Changes to a minibinder against a sigma-70 factor

The target, an RNA polymerase sigma-70 factor from Planctomycetota: MDGDFQVQVQHCAQRLSQSPEAALAELFDLTAERLVRYAMSVTSSQADAEDALQGAFSRIARRPQLLVAAKLPWSYLLRTVRNEALRILQRNSSQKRLQVPASTVQATPEQQLLQQESSESVRRILKSLPSEQSEVVTLKHWEDLTFAEIAEVLGISQNTVASRYRYAIEKLQRALEGLVR

The starting binder, 71 residues long: MFEFLDFLFGGGSSEEQERKAASLLREILGPERFERLANADPPLFREILEFVREFLLGNDPFFRAFFERRR

A model of the two together, with the target as the first chain:
């Protein structure tokens, strides 16, 4: 399943030594969907996620030997995209602390009414997860990474990964207890 | 699957998404409650599984728009 994917990533990365342009194109085709999805979980912006993907591949193209030498090339790719995404967020954040006039609430009272109470309650809890907790759940369940691999991607300890995961699961449990019982 | 997004999102079948959502739901409920819900009330089980799948696809309008075009 996902072990097969990581093996495919490793094979493409090893070919960078021999056929850099072809191997890079194959690597992009193989990985871009998952990398953009992950970048979206970090940036919450399609344009920024695409920029992060392009920035990550530009960095790899400049020094492909770093990916060739990586012991966990998939984790290396995830970290590279994450670092680009964070750089883009930092740039955007320092540029605009201006809260766009928040405007905007177009609070029409009718729209607020009770119309999706159960779903809206769960969505609020899901949106209330800190991004670090959401990131760990996504890496664990979407990318099927172990806690050790997630720690490598995020540059944090396994204990911190496990703690973030546990807190996220506990919040989700509470949300679903309101619906299931 | 239809445009450049098709190029980018050529993986991730509906079955794969369901397996990943089921894995997370099993972690949330625990195996015993997961199986009880699946057996005792299959329509509710599917509703909840859909919430979990939506969470994994997430606050990600990009993927949500993608799925709407591909159904």
């Amino acid at each position: 399943m996902d072990g097969d994917f990581q093996v495919q990533v490793q094979h493409c990365a090893q070919r960078l030594s021999q056929s850099p342009e072809a191997a890079l194109a194959e690597l992009f085709d193989l990985t871009a969907e998952r990398l953009v999805r992950y970048a979206m979980s970090v940036t919450s912006s399609q344009a920024d996620a695409e920029d992060a993907l392009q920035g990550a591949f530009s960095r790899i193209a400049r020094r492909p030997q770093l990916l060739v030498a990586a012991k966990l090339p998939w984790s290396y790719l995830l970290r590279t995209v994450r670092n680009e995404a964070l750089r883009i967020l930092q740039r955007n954040s320092s540029q605009k602390r201006l809260q766009v006039p928040a405007s905007t609430v177009q609070a029409t009272p009718e729209q607020q009414l009770l119309q999706q109470e159960s779903s809206e309650s769960v969505r609020r809890i899901l949106k209330s997860l800190p991004s670090e907790q959401s990131e760990v759940v996504t890496l664990k369940h979407w990318e099927d990474l172990t806690f050790a691999e997630i720690a490598e991607v995020l540059g944090i300890s396994q204990n911190t990964v496990a703690s973030r995961y546990r807190y996220a699961i506990e919040k989700l449990q509470r949300a679903l207890e309101g619906l299931v019982r | 699957m239809f445009e450049f997004l098709d190029f980018l999102f050529g993986g991730g079948s509906s079955e794969e998404q369901e397996r990943k959502a089921a894995s997370l739901l099993r972690e949330i409920l625990g195996p015993e409650r997961f199986e009880r819900l699946a057996n005792a009330d299959p329509p509710l089980f599917r509703e909840i599984l859909e919430f979990v799948r939506e969470f994994l696809l997430g606050n990600d309008p990009f993927f949500r728009a993608f799925f709407e075009r591909r159904r």

The site is mostly helical. The target offers nonpolar side chains at L126, V137, L172 and L176, rings at H141 and W142, and charges at D2, R123 and D144. The binder meets these mainly with its second and fourth helices, while its tail lies against target V36, R37 and M40. All structures and outcomes here are computed predictions, and none has been checked by experiment.

1. R70N replaces a binder tail arginine that has no steady contact with the target. Relative to the working design, initially the starting binder, the change is predicted to leave the association about the same. The asparagine is also unengaged, which probably explains the indifference.

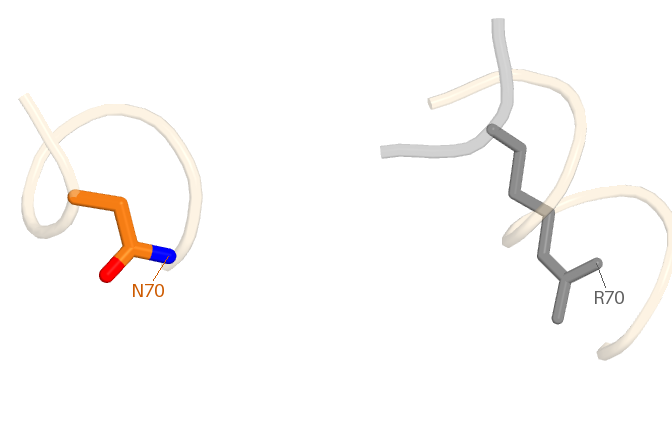
R70N with the old binder overlaid on the new pose, old side chain gray and new orange; target residues, blue in other close-ups, are too distant to draw. Dashes in these pictures mark polar contacts in a single prediction; the text counts only contacts that most of the models share.

2. G10E adds an acid at a binder loop glycine that grazes target E33. If tested, it is expected to come out roughly level with the working design. The pose shifts, and the glutamate finds no lasting partner.

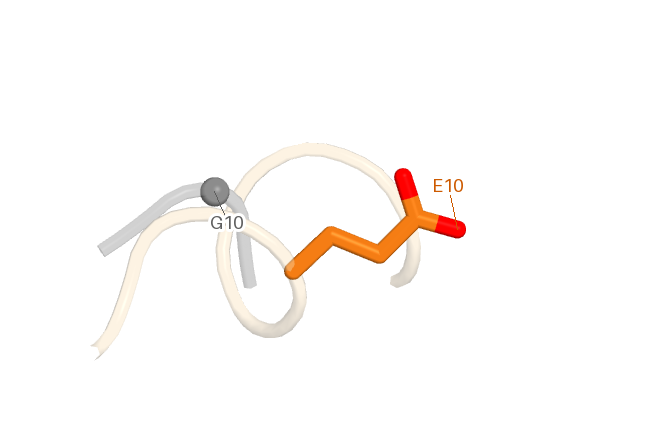
G10E, old binder overlaid on the new pose, with no target residue in range.

3. I28L alters a second-helix residue that rests on target L172, Q173 and L176 and hydrogen-bonds to Q173 through its backbone. Predicted binding is essentially unchanged. Leucine keeps these contacts and adds target I169, so either branched shape seems to suit this largely nonpolar patch.

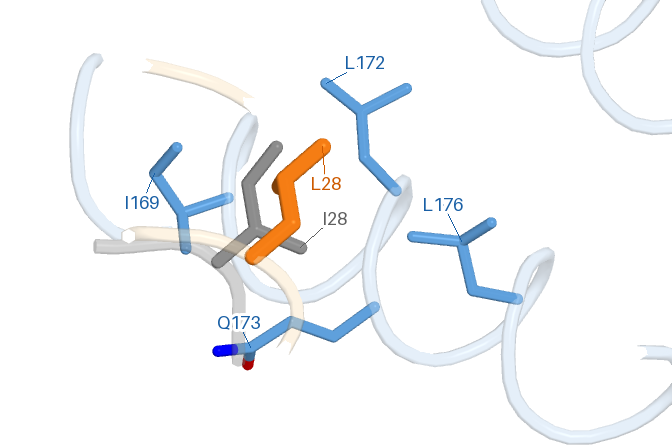
I28L beside target I169, L172, Q173 and L176.

4. I48L makes the same exchange in the fourth helix, where the isoleucine lies against target L176. The modelled association is about as strong as the working design's. The pose shifts and leucine only brushes target L176, L179 and V180, suggesting that a snug fit here is dispensable.

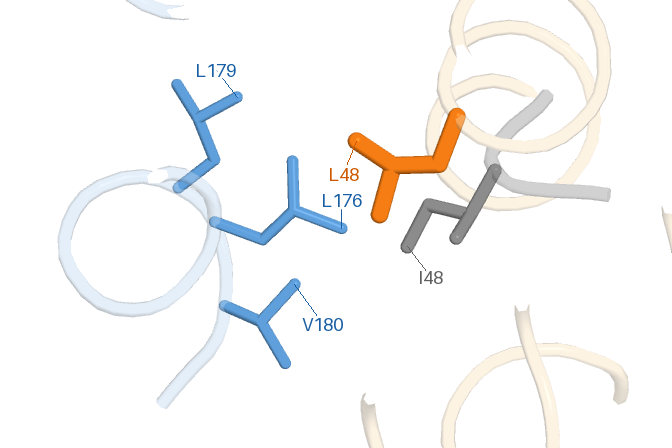
I48L near target L176, L179 and V180.

5. F7L removes a first-helix ring that lightly touches target D29. The variant is expected to finish about even with the working design. Leucine skims target E33 instead; binder R33 gains target V180, while binder F62 loses target Q46. The ring appears peripheral.

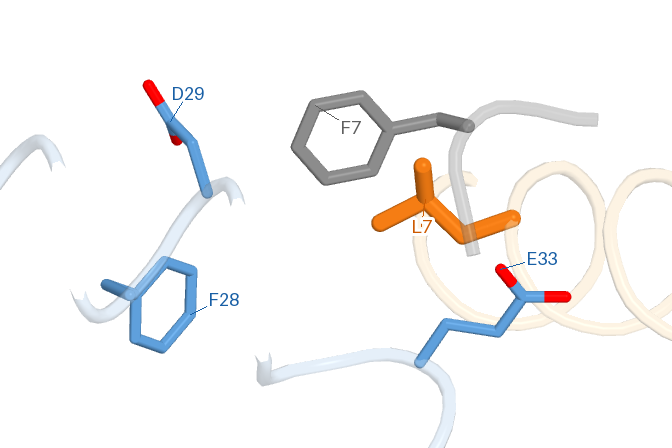
F7L near target F28, D29 and E33.

6. E54A removes the fourth-helix acid that forms a salt bridge with target R123. The binding prediction hardly moves. Alanine makes no steady contact, and in a shifted pose binder F7 gains target E33 while binder F62 loses target Q46. The bridge may be worth little, as is common when water competes for both charges.

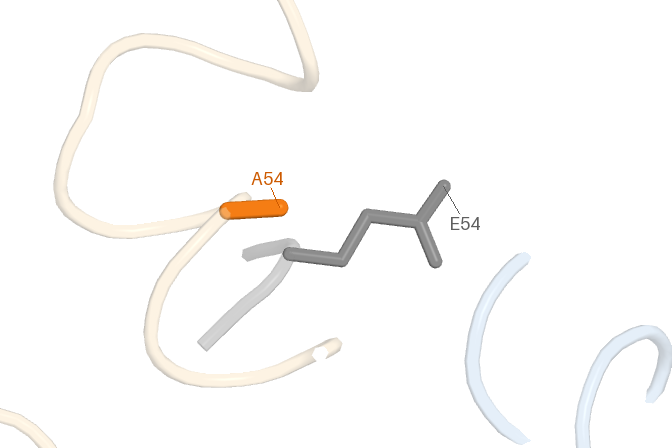
E54A, old binder overlaid on the new pose, with no target residue in range.

7. I28R puts a charge where the binder's isoleucine meets target L172, Q173 and L176. Relative to the working design, it is predicted to weaken the association. No reliable pose emerges. Since leucine is tolerated, the likely difficulty is fitting a long, charged side chain against nonpolar ones.

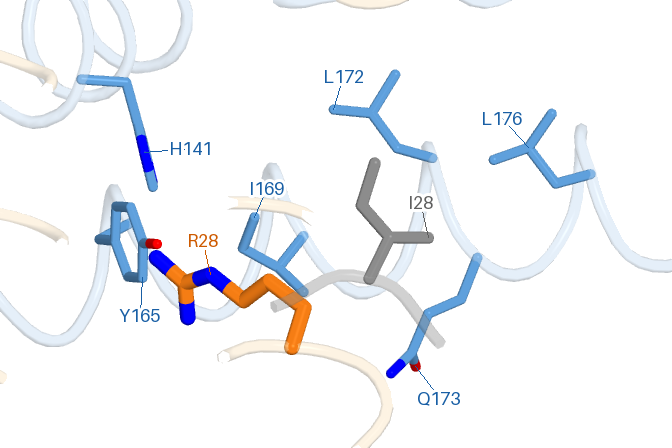
I28R laid onto the earlier design's pose, among target H141, Y165, I169, L172, Q173 and L176.

8. F55N substitutes a small amide for the fourth-helix ring that contacts target L126, L129 and V137. In a test, it is expected to fall behind the working design. Its placement on the target is uncertain. Asparagine probably cannot cover the hydrophobic surface that the ring shields from water.

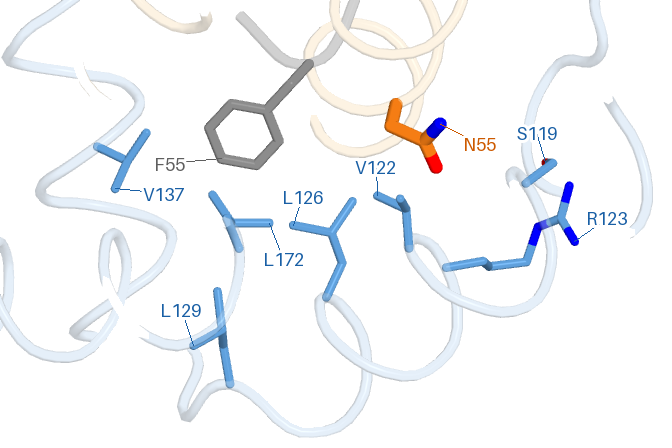
F55N with target V122, L126, L129, V137 and neighbours.

9. Q17S shortens a second-helix residue lying against target W142. Computed binding stays much as it was. Serine still reaches W142, so length seems unimportant here. The hydrogen bond from binder S23 to target H141 disappears, as does binder F62's contact with target Q46.

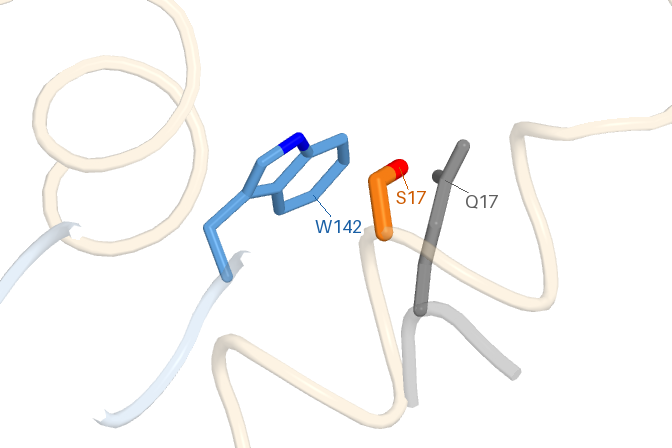
Q17S beside target W142.

10. F55W enlarges the binder ring that sits on target L126, L129 and V137. The predicted association differs little from the working design's. Tryptophan keeps those partners, adds target S134 and hydrogen-bonds to the L126 backbone. Binder F63 gains target V36, and binder S23 loses its bond to target H141. Taken with F55N, this suggests that nonpolar bulk matters more than the particular ring.

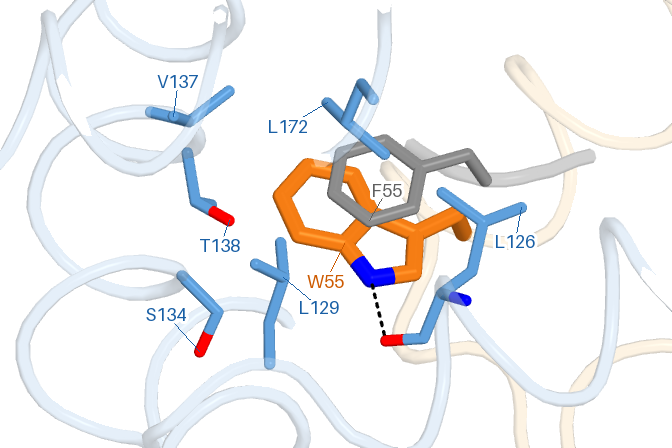
F55W among target L126, L129, S134, V137, T138 and L172.

11. L44I reshapes a fourth-helix residue with no persistent target contact. If tested, it should, by prediction, run level with the working design. Isoleucine likewise stays clear of the target, although binder R33 picks up target V180. None of the changes so far is kept.

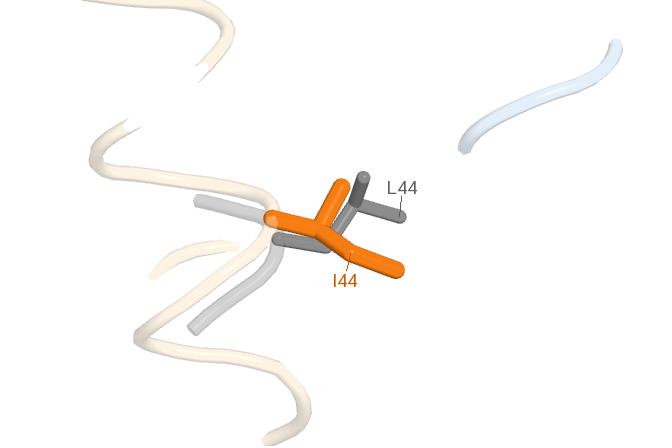
L44I, old binder overlaid on the new pose, with no target residue in range.

12. D60K reverses the charge of a binder loop residue that leans on target M40. Predicted binding improves, and this becomes the working design. Lysine has no steady partner, but farther along the tail binder F67 meets target E33, and binder R70 contacts target F28 and forms a salt bridge with target D29. The benefit may therefore be indirect, through a resettled tail.

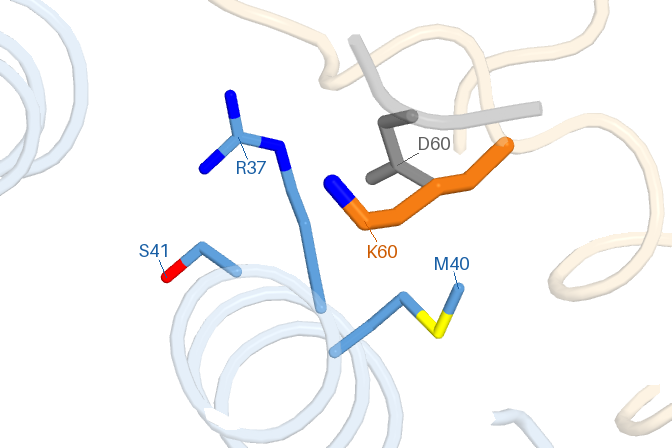
D60K near target R37, M40 and S41.

13. L57A trims a fourth-helix leucine that presses on target W142. Relative to the working design, it is predicted to strengthen the association greatly, and it is carried forward. Alanine still touches W142, and binder F55 and L56 both gain target T138, although the R70 salt bridge is lost. The smaller side chain plausibly lets the helix seat more closely.

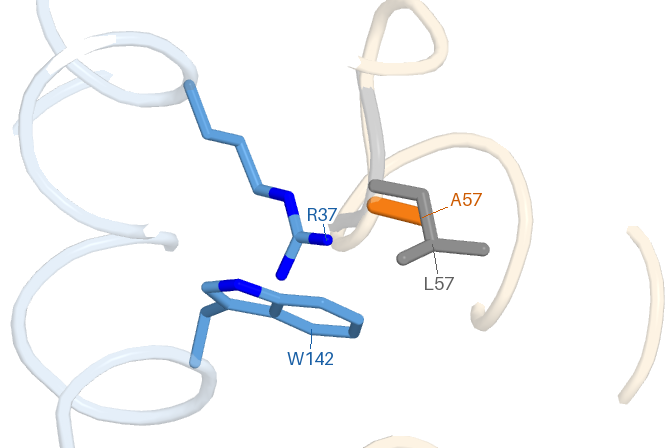
L57A with target R37 and W142.

14. Q17E, S23D, F51I and E68D arrive together. Beforehand, binder Q17 touches target W142, S23 hydrogen-bonds to target H141, F51 lies on target S119 and R123, and E68 has no steady partner. The combination is expected to come out ahead of the working design, and all four are kept. Binder E17 retains W142, D23 only grazes H141, I51 adds target V122, and D68 remains free. Binder P61 gains target V36, while binder E16 approaches the like charge of target D144. Binder I48, F55 and F63 lose target L176, V137 and V36, respectively. Isoleucine's nonpolar contact may help, but no single change can be credited.

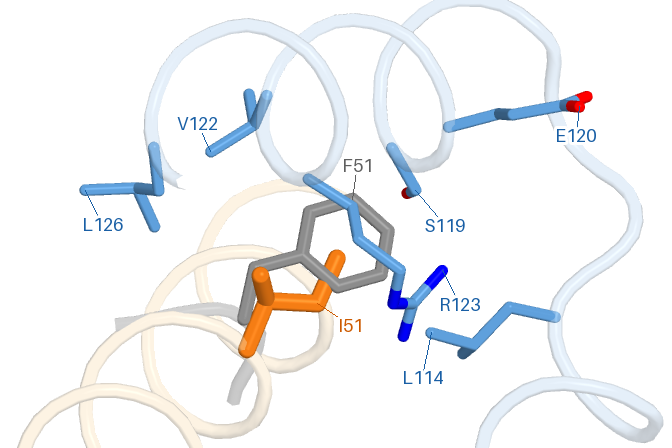
F51I among target S119, V122, R123, L126 and neighbours.

15. F67M replaces a binder tail ring that now rests on target A32. The binding forecast is about the same, and the change is not kept. Methionine makes no lasting contact, and binder R36 loses its hydrogen bond to the backbone of target R181. Neither interaction appears essential.

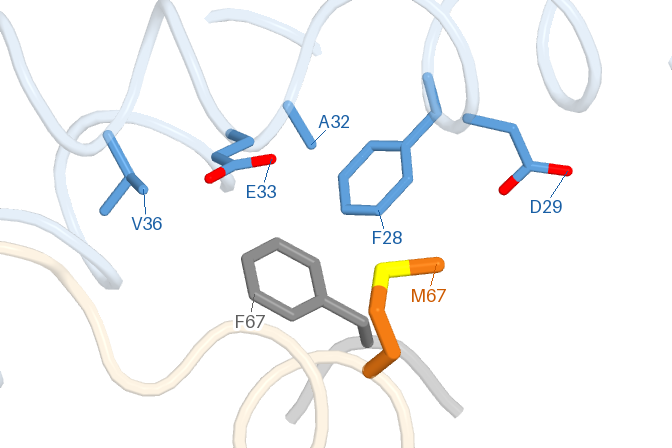
F67M near target F28, D29, A32, E33 and V36.

16. P61W puts a large ring in place of a binder loop proline touching target V36. Relative to the working design, the modelled association is scarcely altered, and proline stays. Tryptophan lies on target M40 instead, binder E27 gains target Y165, and the backbone of binder A57 hydrogen-bonds to target R37. The contacts do not explain why these additions bring no clear gain.

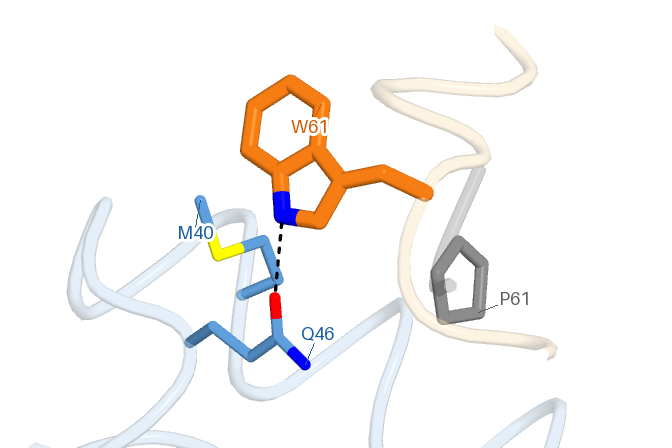
P61W, old binder overlaid on the new pose, with target M40 and Q46.

The best design overall comes from trial 14 and carries Q17E, S23D, F51I, L57A, D60K and E68D. It is predicted to bind far better than the starting binder, with a confidently modelled interface.

Its sequence: MFEFLDFLFGGGSSEEEERKAADLLREILGPERFERLANADPPLFREILEIVREFLAGNKPFFRAFFDRRR

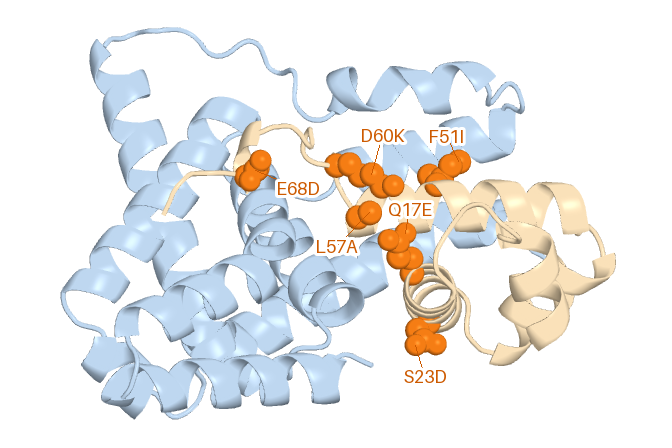
The final complex, target pale blue and binder pale orange, with side chains that differ from the start as orange spheres.

Against this target, the predictions favor an aromatic residue at binder position 55, beside target L126, and isoleucine or leucine at 28, against target L172 and L176. They favor alanine over leucine at 57, next to target W142, and lysine over aspartate at 60. Isoleucine at 51, on target V122, is supported only as part of a combination.

Binder L24 and L56 also supply nonpolar contact around target H141, and binder K20 pairs with target D2 and D144, though none of the three is varied. The predictions argue against arginine at 28 and asparagine at 55, and by inference against other charged or small polar residues at these hydrophobic anchors. Extra peripheral contacts do not reliably improve predicted binding.